Mutations in a minibinder designed against a bacterial peptidase C39 domain-containing protein

Target sequence: MLLNKVPFYPQEDYQCGPASLAGVMNYWGVDIKPEDIAKEIYSSSARGTLDIDMLIYANKKGFHARQYAGNWEDLKTKIDGGYPLIVLVDYGFFVYRADHFMVVVGYNEDGVTVNSGKTGHAFIEKEKFLRSWGKANYWTLFIKK

Starting binder sequence: ELFRLRGLDREEFRRKLERYLEYFREQGIDEVVIVADSDSEDVREIIRAAKRRFPGIRVRFEQ

Folding the sequences together gives this model.
């Protein structure tokens, strides 16, 4: 299943959160740019965007947004329903964290298709995806209009 | 509601925590879990001050 109408915004320095939000908001018909989102919610001291600021921003813009701990069946249900999902993954190891936001735009039995960093429609194998998502407690942001 | 306040300097942590608790109060949320990098006395004092300002919200801290 692939939601091919979700725009891909290549990440500029530390802006994976705003790029992810812009993709989903434009999918729902709101014309907004990643740089405009970053002006409101990017944190220089955190060198990134806080997950709660993404939720608050989406709700302030008139979307119905909800954060939660997702799972594979929920992901499939949402994508099948036409809802791309923003997820947080952690590419770190041991005590090191490397948090990253990306947009899940598709799936199959072998994994997910994502808009992530500088790569649109990147494929991530299911076990790798679930491991990195699990390190971030399966954090998921659902947005609908 | 659980949210992450990682990587912030002390003053940004204080300001954002207060803003988020105000937002959740407006939404009728009465319990939050804060995940942060540090369990320092500075962080604990900021959380205690926020609890006094928002007595209707039960605030828990995790690392």
């Amino acid at each position: 299943m692939l939601l091919n109408k979700v725009p891909f915004y290549p990440q500029e320095d530390y802006q994976c959160g705003p790029a992810s939000l812009a993709g989903v908001m434009n999918y729902w018909g709101v014309d907004i740019k990643p740089e405009d989102i970053a002006k409101e919610i990017y944190s220089s001291s955190a060198r990134g965007t806080l997950d709660i600021d993404m939720l608050i921003y989406a709700n302030k813009k008139g979307f119905h947004a909800r954060q939660y701990a997702g799972n594979w069946e929920d992901l499939k249900t949402k994508i099948d329903g036409g809802y791309p999902l923003i997820v947080l993954v952690d590419y770190g190891f041991f005590v090191y964290r490397a948090d990253h936001f990306m947009v899940v735009v598709g799936y199959n039995e072998d994994g997910v298709t994502v808009n992530s960093g500088k790569t649109g429609h990147a494929f991530i194998e299911k076990e790798k995806f679930l491991r990195s998502w699990g390190k971030a407690n399966y954090w998921t942001l659902f947005i609908k209009k | 509601e659980l949210f992450r306040l990682r990587g912030l300097d002390r003053e940004e942590f204080r300001r954002k925590l207060e803003r988020y608790l105000e937002y959740f109060r407006e939404q009728g949320i009465d319990e939050v879990v804060i995940v942060a990098d540090s369990d320092s006395e500075d962080v604990r004092e900021i959380i205690r001050a926020a609890k006094r300002r928002f007595p209707g919200i039960r605030v828990r801290f995790e690392q």

All structures and changes in binding described here were computed by a model assessing predicted interfaces, and none was measured.

The first round changed the binder's Arg6 to Lys. This loop arginine lay against the target's Arg97, despite their shared positive charge. Predicted binding was weaker, and the starting design remained the current lead. Lys6 left Arg97 and only grazed the target's Ala46 and Leu50. The flat guanidinium group of arginine can stack on another arginine, which the amine of lysine probably could not reproduce.

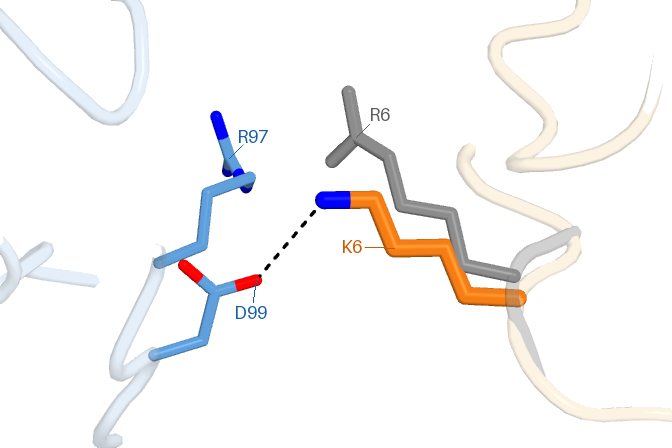
Arg6 to Lys near the target's Arg97 and Asp99, with the old side chain in gray, the new one in orange and target residues in blue. In every panel, a dashed line is a polar contact in that particular model; the text goes by what most predictions agree on, which may be fewer bonds.

Round two mutated Lys51 to Arg in the binder's second helix, where the lysine had no persistent contact with the target. The mutation was predicted to be harmless but offered no advantage, and it was not kept. Arg51 also stayed clear of the target, as suited a conservative exchange outside the interface, although the binder's Arg4 gained contact with the target's Leu88.

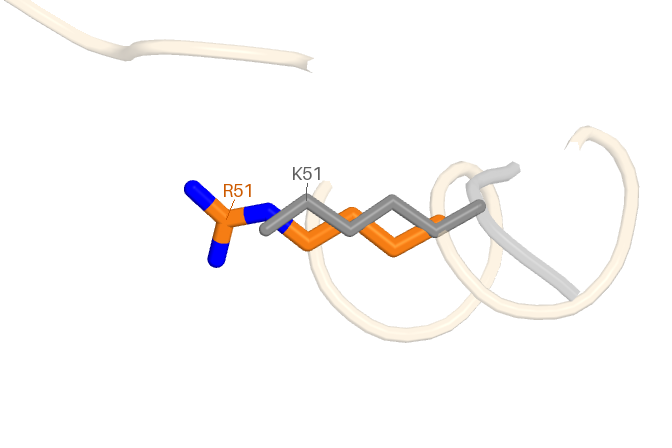
Lys51 to Arg, with no target residue close enough to be drawn.

In round three, Arg4 was changed to Leu in the binder's first strand. The arginine formed a salt bridge and a backbone hydrogen bond with the target's Asp51, rested against Asp51 and Trp139, and hydrogen-bonded to the backbone of Ala136. The mutation was expected to reduce affinity severely and was discarded. The variant could not be placed reliably on the target. Leucine lacks the reach, charge and side-chain hydrogen-bond donors of arginine, so it probably removed an anchor.

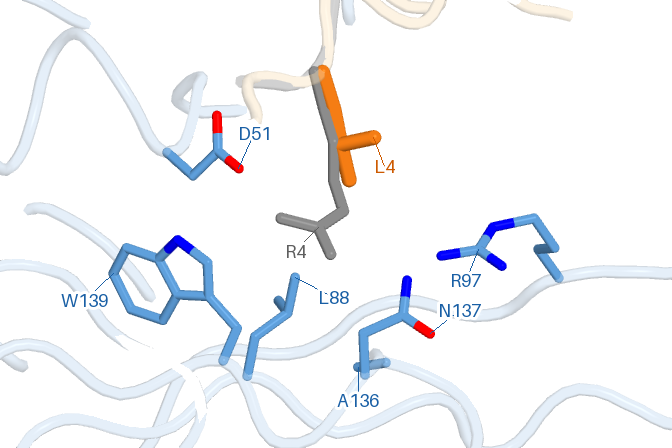
Arg4 to Leu among the target's Asp51, Leu88, Ala136 and Trp139.

Round four returned to the binder residue lying against the target's Arg97, changing Arg6 to Tyr. Predicted binding was essentially unchanged, and the current lead stood. Tyr6 maintained the contact without the like charge, supporting the idea that a flat group suited this site. Elsewhere, the binder's Tyr23 traded its hydrogen bond to the target's Asn59 for contact with Lys60.

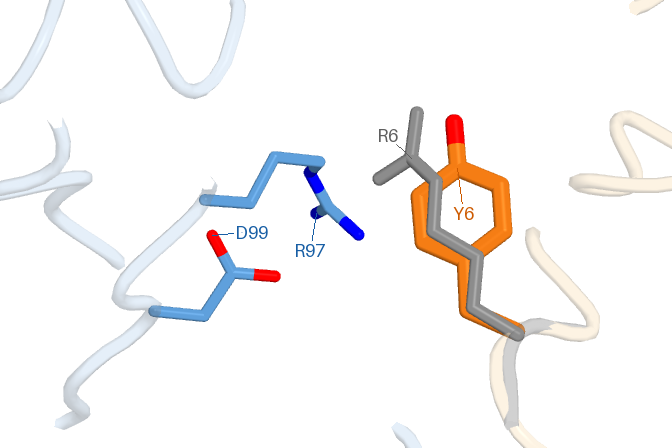
Arg6 to Tyr beside the target's Arg97 and Asp99.

The fifth round tested Arg4 to Met, replacing the binder side chain that engaged the target's Asp51, Ala136 and Trp139. The modelled interface deteriorated, though less than with leucine, and the mutation was dropped. Met4 still touched Asp51 but made none of the polar bonds. The binder's Phe3 gained contact with the target's Leu55 and Gln67, while Tyr23 lost its bond to Asn59. A flexible, unbranched chain apparently filled some of arginine's space without replacing its chemistry.

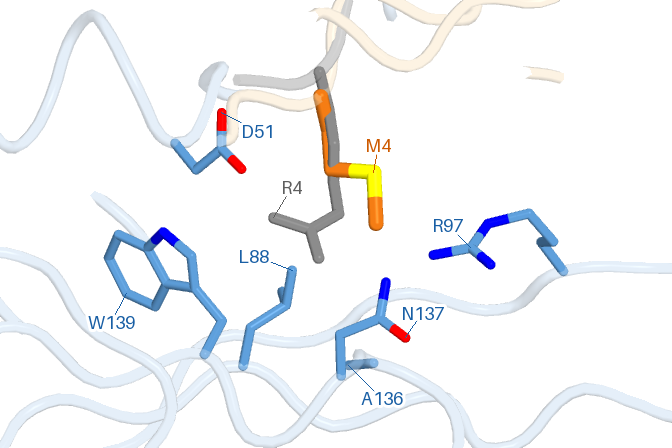
Arg4 to Met near the target's Asp51, Ala136 and Trp139.

Round six combined Glu1 to Arg with Leu8 to Phe. Glu1, at the start of the binder's first strand, hydrogen-bonded to the target's Gln67, and the loop residue Leu8 sat against the target's Leu50. Predicted binding was far weaker, and neither mutation was retained. No dependable binding arrangement emerged. The charge reversal, the bulkier ring or both could have been responsible.

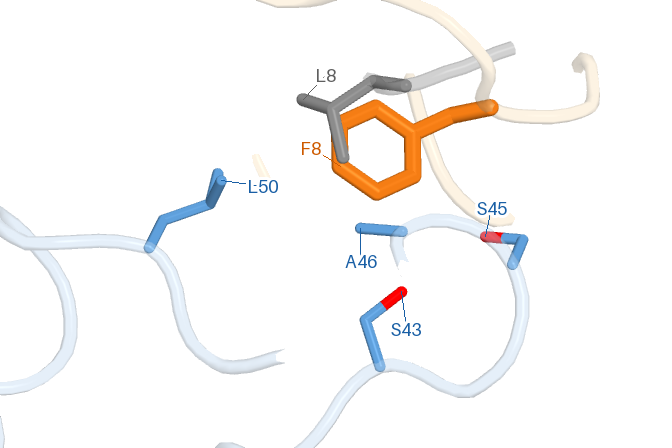
Leu8 to Phe near the target's Ser43, Ser45, Ala46 and Leu50.

In round seven, Leu8 to Lys altered only the binder residue resting on the target's Leu50. This was predicted to be very harmful and was rejected. The position of the binder became uncertain, plausibly because a charged side chain was a poor substitute in a contact between two leucines.

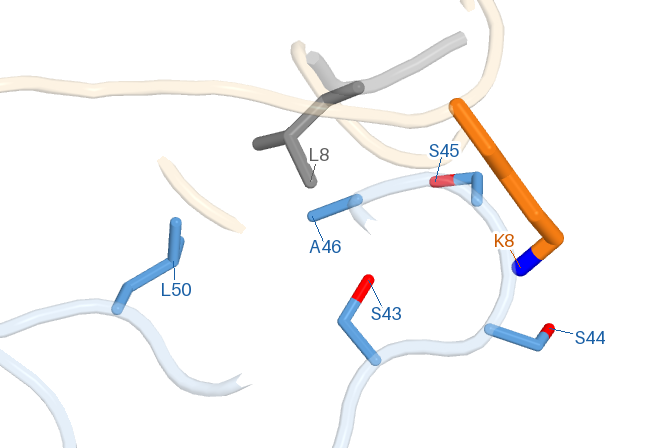
Leu8 to Lys, overlaid on the earlier design's pose, near the target's Ser45, Ala46 and Leu50.

Round eight changed Glu1 to Met, replacing the binder's hydrogen-bond partner for the target's Gln67. The mutation was expected to enhance affinity, and the variant became the current lead. Met1 lay against Gln67 instead. The binder's Arg4 also gained contact with the target's Leu88 and a hydrogen bond to Asn137, and Arg6 formed a salt bridge with Asp99. Methionine may have seated the strand better, since it avoided the cost of stripping water from a charged group.

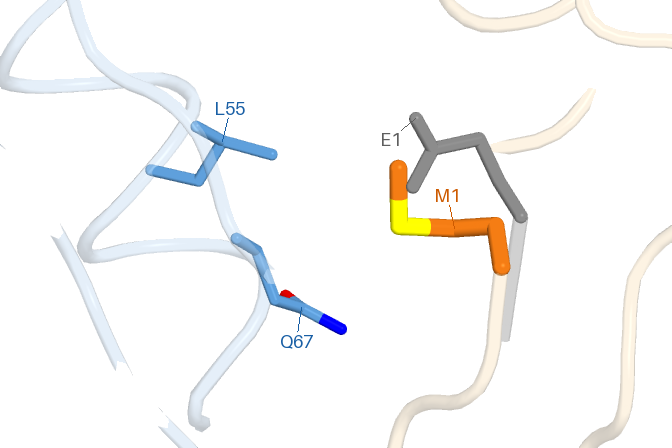
Glu1 to Met beside the target's Leu55 and Gln67.

The ninth round introduced Leu8 to Thr at the binder's contact with the target's Leu50. Predicted binding fell sharply, so Leu8 stayed. Once again, the complex could not be modelled with confidence. Threonine is shorter and more polar than leucine, and together with the lysine result this suggested a need for a hydrophobic side chain of about leucine's size.

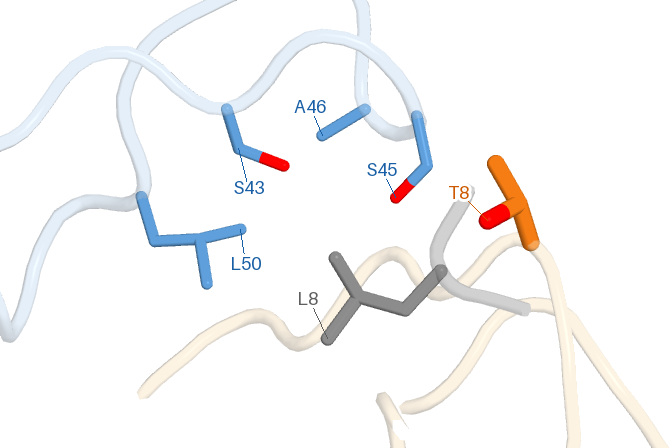
Leu8 to Thr, superimposed on the earlier design's pose, near the target's Ser45, Ala46 and Leu50.

Round ten mutated Phe24 to Trp in the binder's first helix, where the phenylalanine touched the target's Ile52. The modelled interface deteriorated markedly, and the current lead was unchanged. Trp24 still reached Ile52, but the binder's Met1 lost its contact with the target's Gln67. The larger ring system may have crowded the site and displaced the start of the strand.

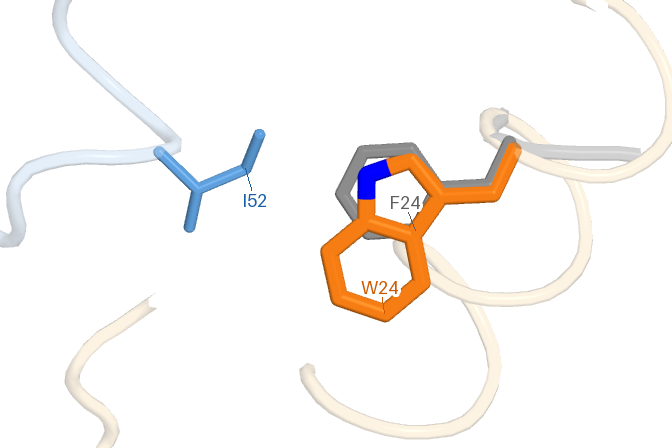
Phe24 to Trp next to the target's Ile52.

In round eleven, Leu5 was changed to Phe. This binder loop residue had only brushed the target's Leu50. The mutation was expected to reduce affinity greatly and was set aside. Phe5 made fuller contact with Leu50, and the binder's Met1 reached the target's Leu55. However, the binder's Arg4 lost its salt bridge with Asp51 and its packing against Asp51 and Leu88. The added bulk seemed to have gained hydrophobic contact at the expense of the neighbouring anchor.

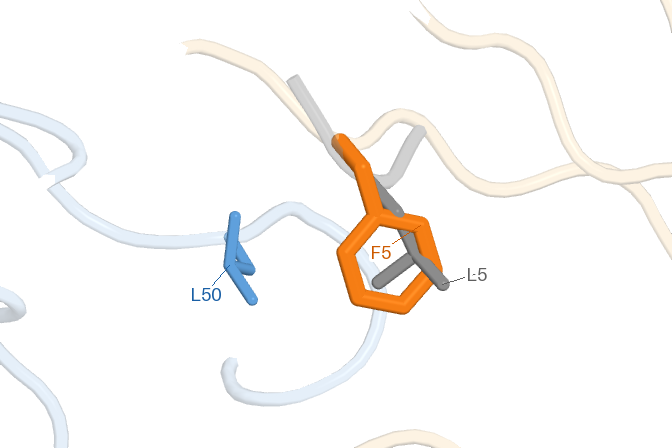
Leu5 to Phe next to the target's Leu50.

Round twelve paired Gly7 to Tyr with Tyr20 to Phe. The binder's loop glycine lay lightly against the target's Ser45 and Ala46. Tyr20, in the first helix, contacted the target's Leu50, Ile52, Asp53 and Ile56 and hydrogen-bonded to Asp53. The pair was predicted to be highly harmful and was not carried forward. The model found no convincing placement for the binder. Phenylalanine lacked the hydroxyl for bonding to Asp53, and replacing glycine may have strained the loop, but these effects could not be separated.

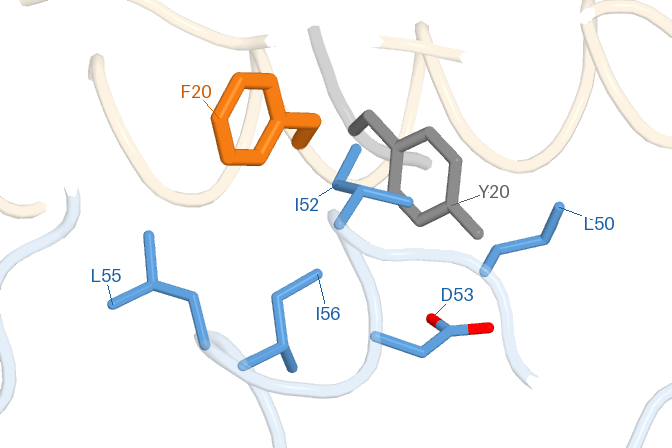
Tyr20 to Phe among the target's Leu50, Ile52, Asp53 and Ile56.

Round thirteen joined Asp9 to Phe with Tyr20 to Ile. The binder's Asp9 made marginal loop contact with the target's Ser45, while Tyr20 spanned the patch around Ile52 and bonded to Asp53. Predicted binding was much weaker, and both mutations were abandoned. The binding arrangement was again unresolved. Isoleucine offered neither the ring nor the hydroxyl of tyrosine, although the new hydrophobic residue in the loop could also have been at fault.

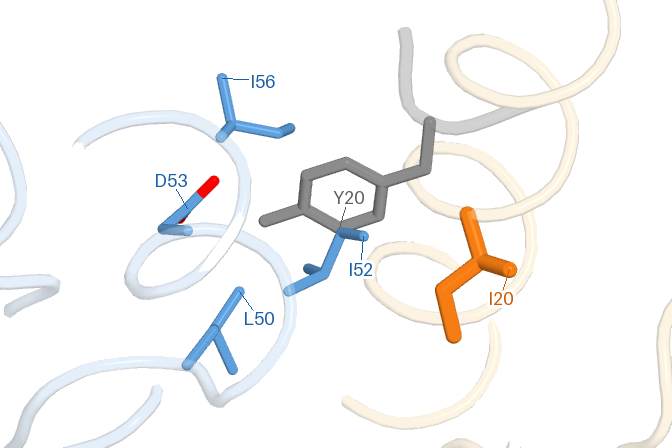
Tyr20 to Ile near the target's Leu50, Ile52, Asp53 and Ile56.

In round fourteen, Phe24 to Met revisited the binder's helical contact with the target's Ile52. The modelled interface improved, and this variant, carrying Met1 and Met24, became the current lead. Met24 touched Ile52 just as phenylalanine had, so the contacts alone did not explain the gain. The order of methionine, then phenylalanine, then tryptophan suggested a confined space that favoured a slim, adaptable side chain.

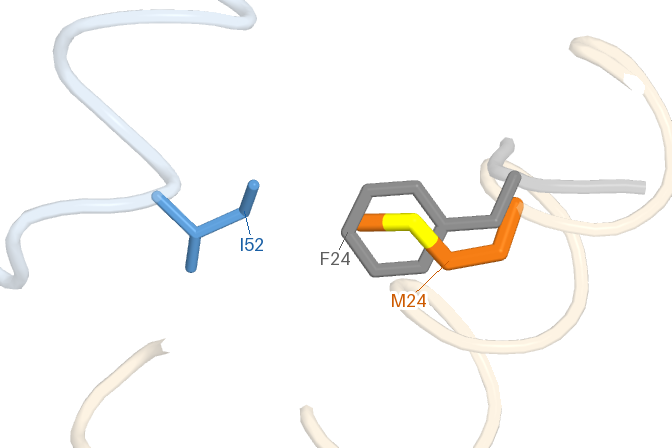
Phe24 to Met against the target's Ile52.

The fifteenth round changed Ala36 to Val in the binder's second strand, at a position with no lasting target contact. No appreciable effect on affinity was expected, and alanine was retained. Val36 likewise stayed off the target. A salt bridge appeared between the binder's Glu62 and the target's Arg97, but brought no evident benefit.

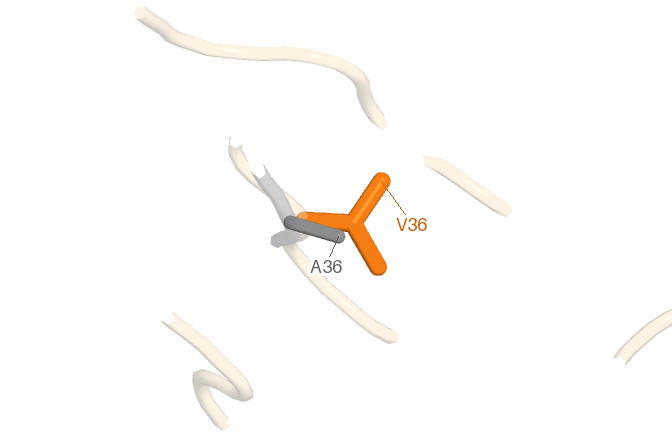
Ala36 to Val, with no target residue near enough to be shown.

Round sixteen combined Arg6 to Tyr with Val35 to Leu. In the current lead, Arg6 lay against the target's like-charged Arg97 and formed a salt bridge with Asp99, whereas Val35, in the second strand, had no consistent target contact. Predicted binding was stronger, and both mutations entered the current lead. Tyr6 kept the Arg97 contact, shedding both the repulsion and the salt bridge, and Leu35 just reached the target's Asn137. Tyr6 alone had been neutral in the starting design and Leu35 was never tested alone, so neither could be given the credit.

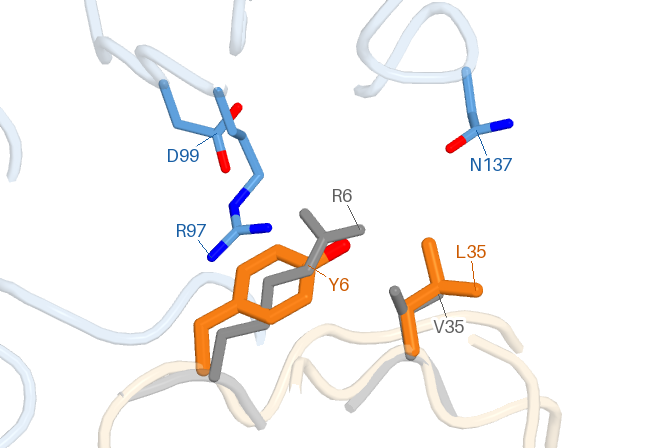
Arg6 to Tyr and Val35 to Leu, with the target's Arg97, Asp99 and Asn137.

Round seventeen mutated Arg4 to Thr. By then this binder arginine paired with the target's Asp51, touched Leu88, and hydrogen-bonded to Asn137 and the Ala136 backbone. A large loss of affinity was expected, and the arginine stayed. Thr4 preserved the packing and backbone bond with Asp51 and added a side-chain hydrogen bond, but lost the salt bridge and the more distant partners. The binder's Asp37 also lost a salt bridge with the target's Arg97. As with leucine and methionine, the missing charge and reach were the likely cause.

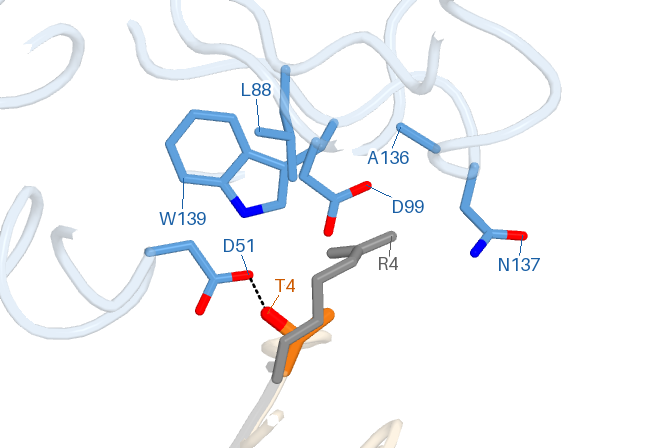
Arg4 to Thr among the target's Asp51, Leu88, Ala136 and Asn137.

In round eighteen, Met1 to Gln was made together with Leu2 to Pro. The binder's Met1 now only skimmed the target's Ile52, Leu55 and Gln67, while the backbone of Leu2 hydrogen-bonded to Gln67. The combination was predicted to be severely harmful and was rejected. It yielded no trustworthy model of the complex. Proline has no backbone amide hydrogen and fits strands poorly, so it may have disrupted the bond to Gln67, though a contribution from Gln1 could not be excluded.

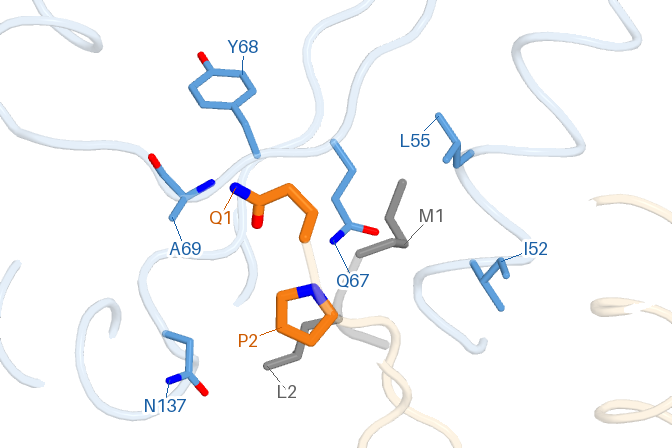
Met1 to Gln and Leu2 to Pro near the target's Ile52, Leu55 and Gln67.

The best design overall came from round sixteen and carried Glu1 to Met, Arg6 to Tyr, Phe24 to Met and Val35 to Leu. Its predicted binding was far stronger than that of the starting design, and its interface was modelled with confidence.

Final binder sequence: MLFRLYGLDREEFRRKLERYLEYMREQGIDEVVILADSDSEDVREIIRAAKRRFPGIRVRFEQ

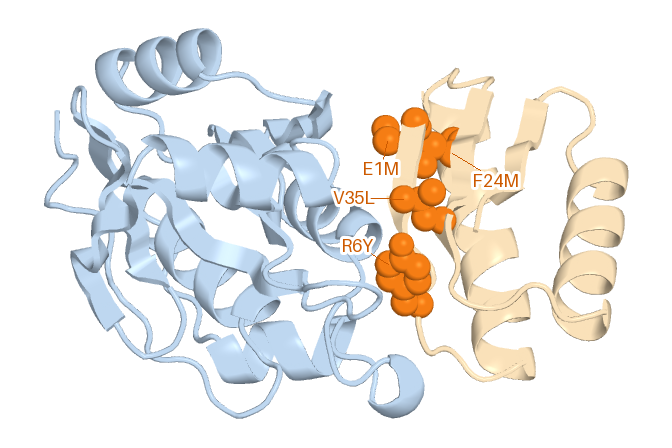
The final complex, with the target in pale blue, the binder in pale orange and the side chains that differ from the start as orange spheres.

Taken together, the predictions favoured a binder whose first strand made backbone bonds to the target's Gln67 and Asp51, with Arg4 supplying a long, charged side chain for Asp51, Ala136 and Asn137. Methionine was preferred to glutamate at binder position 1, and a flat side chain at position 6 suited the target's Arg97. The target's hydrophobic surface called for moderate bulk, with Leu8 against Leu50, and Met24 alongside Phe3 against Ile52. The binder's Tyr20 offered a ring for that surface and a hydroxyl for Asp53, though it was only ever replaced alongside another mutation. Around these lay untested polar contacts, from the binder's Glu12 to Ser43 and Ser45, Lys16 and Arg19 to Asp53, Tyr23 to Asn59, and Asp37 to Arg97.

The predictions argued against uncharged replacements for the binder's Arg4, lysine at position 6, polar or charged residues at position 8, and larger rings at positions 5 and 24. With less certainty, they also disfavoured proline in the first strand and the removal of Tyr20 or Gly7.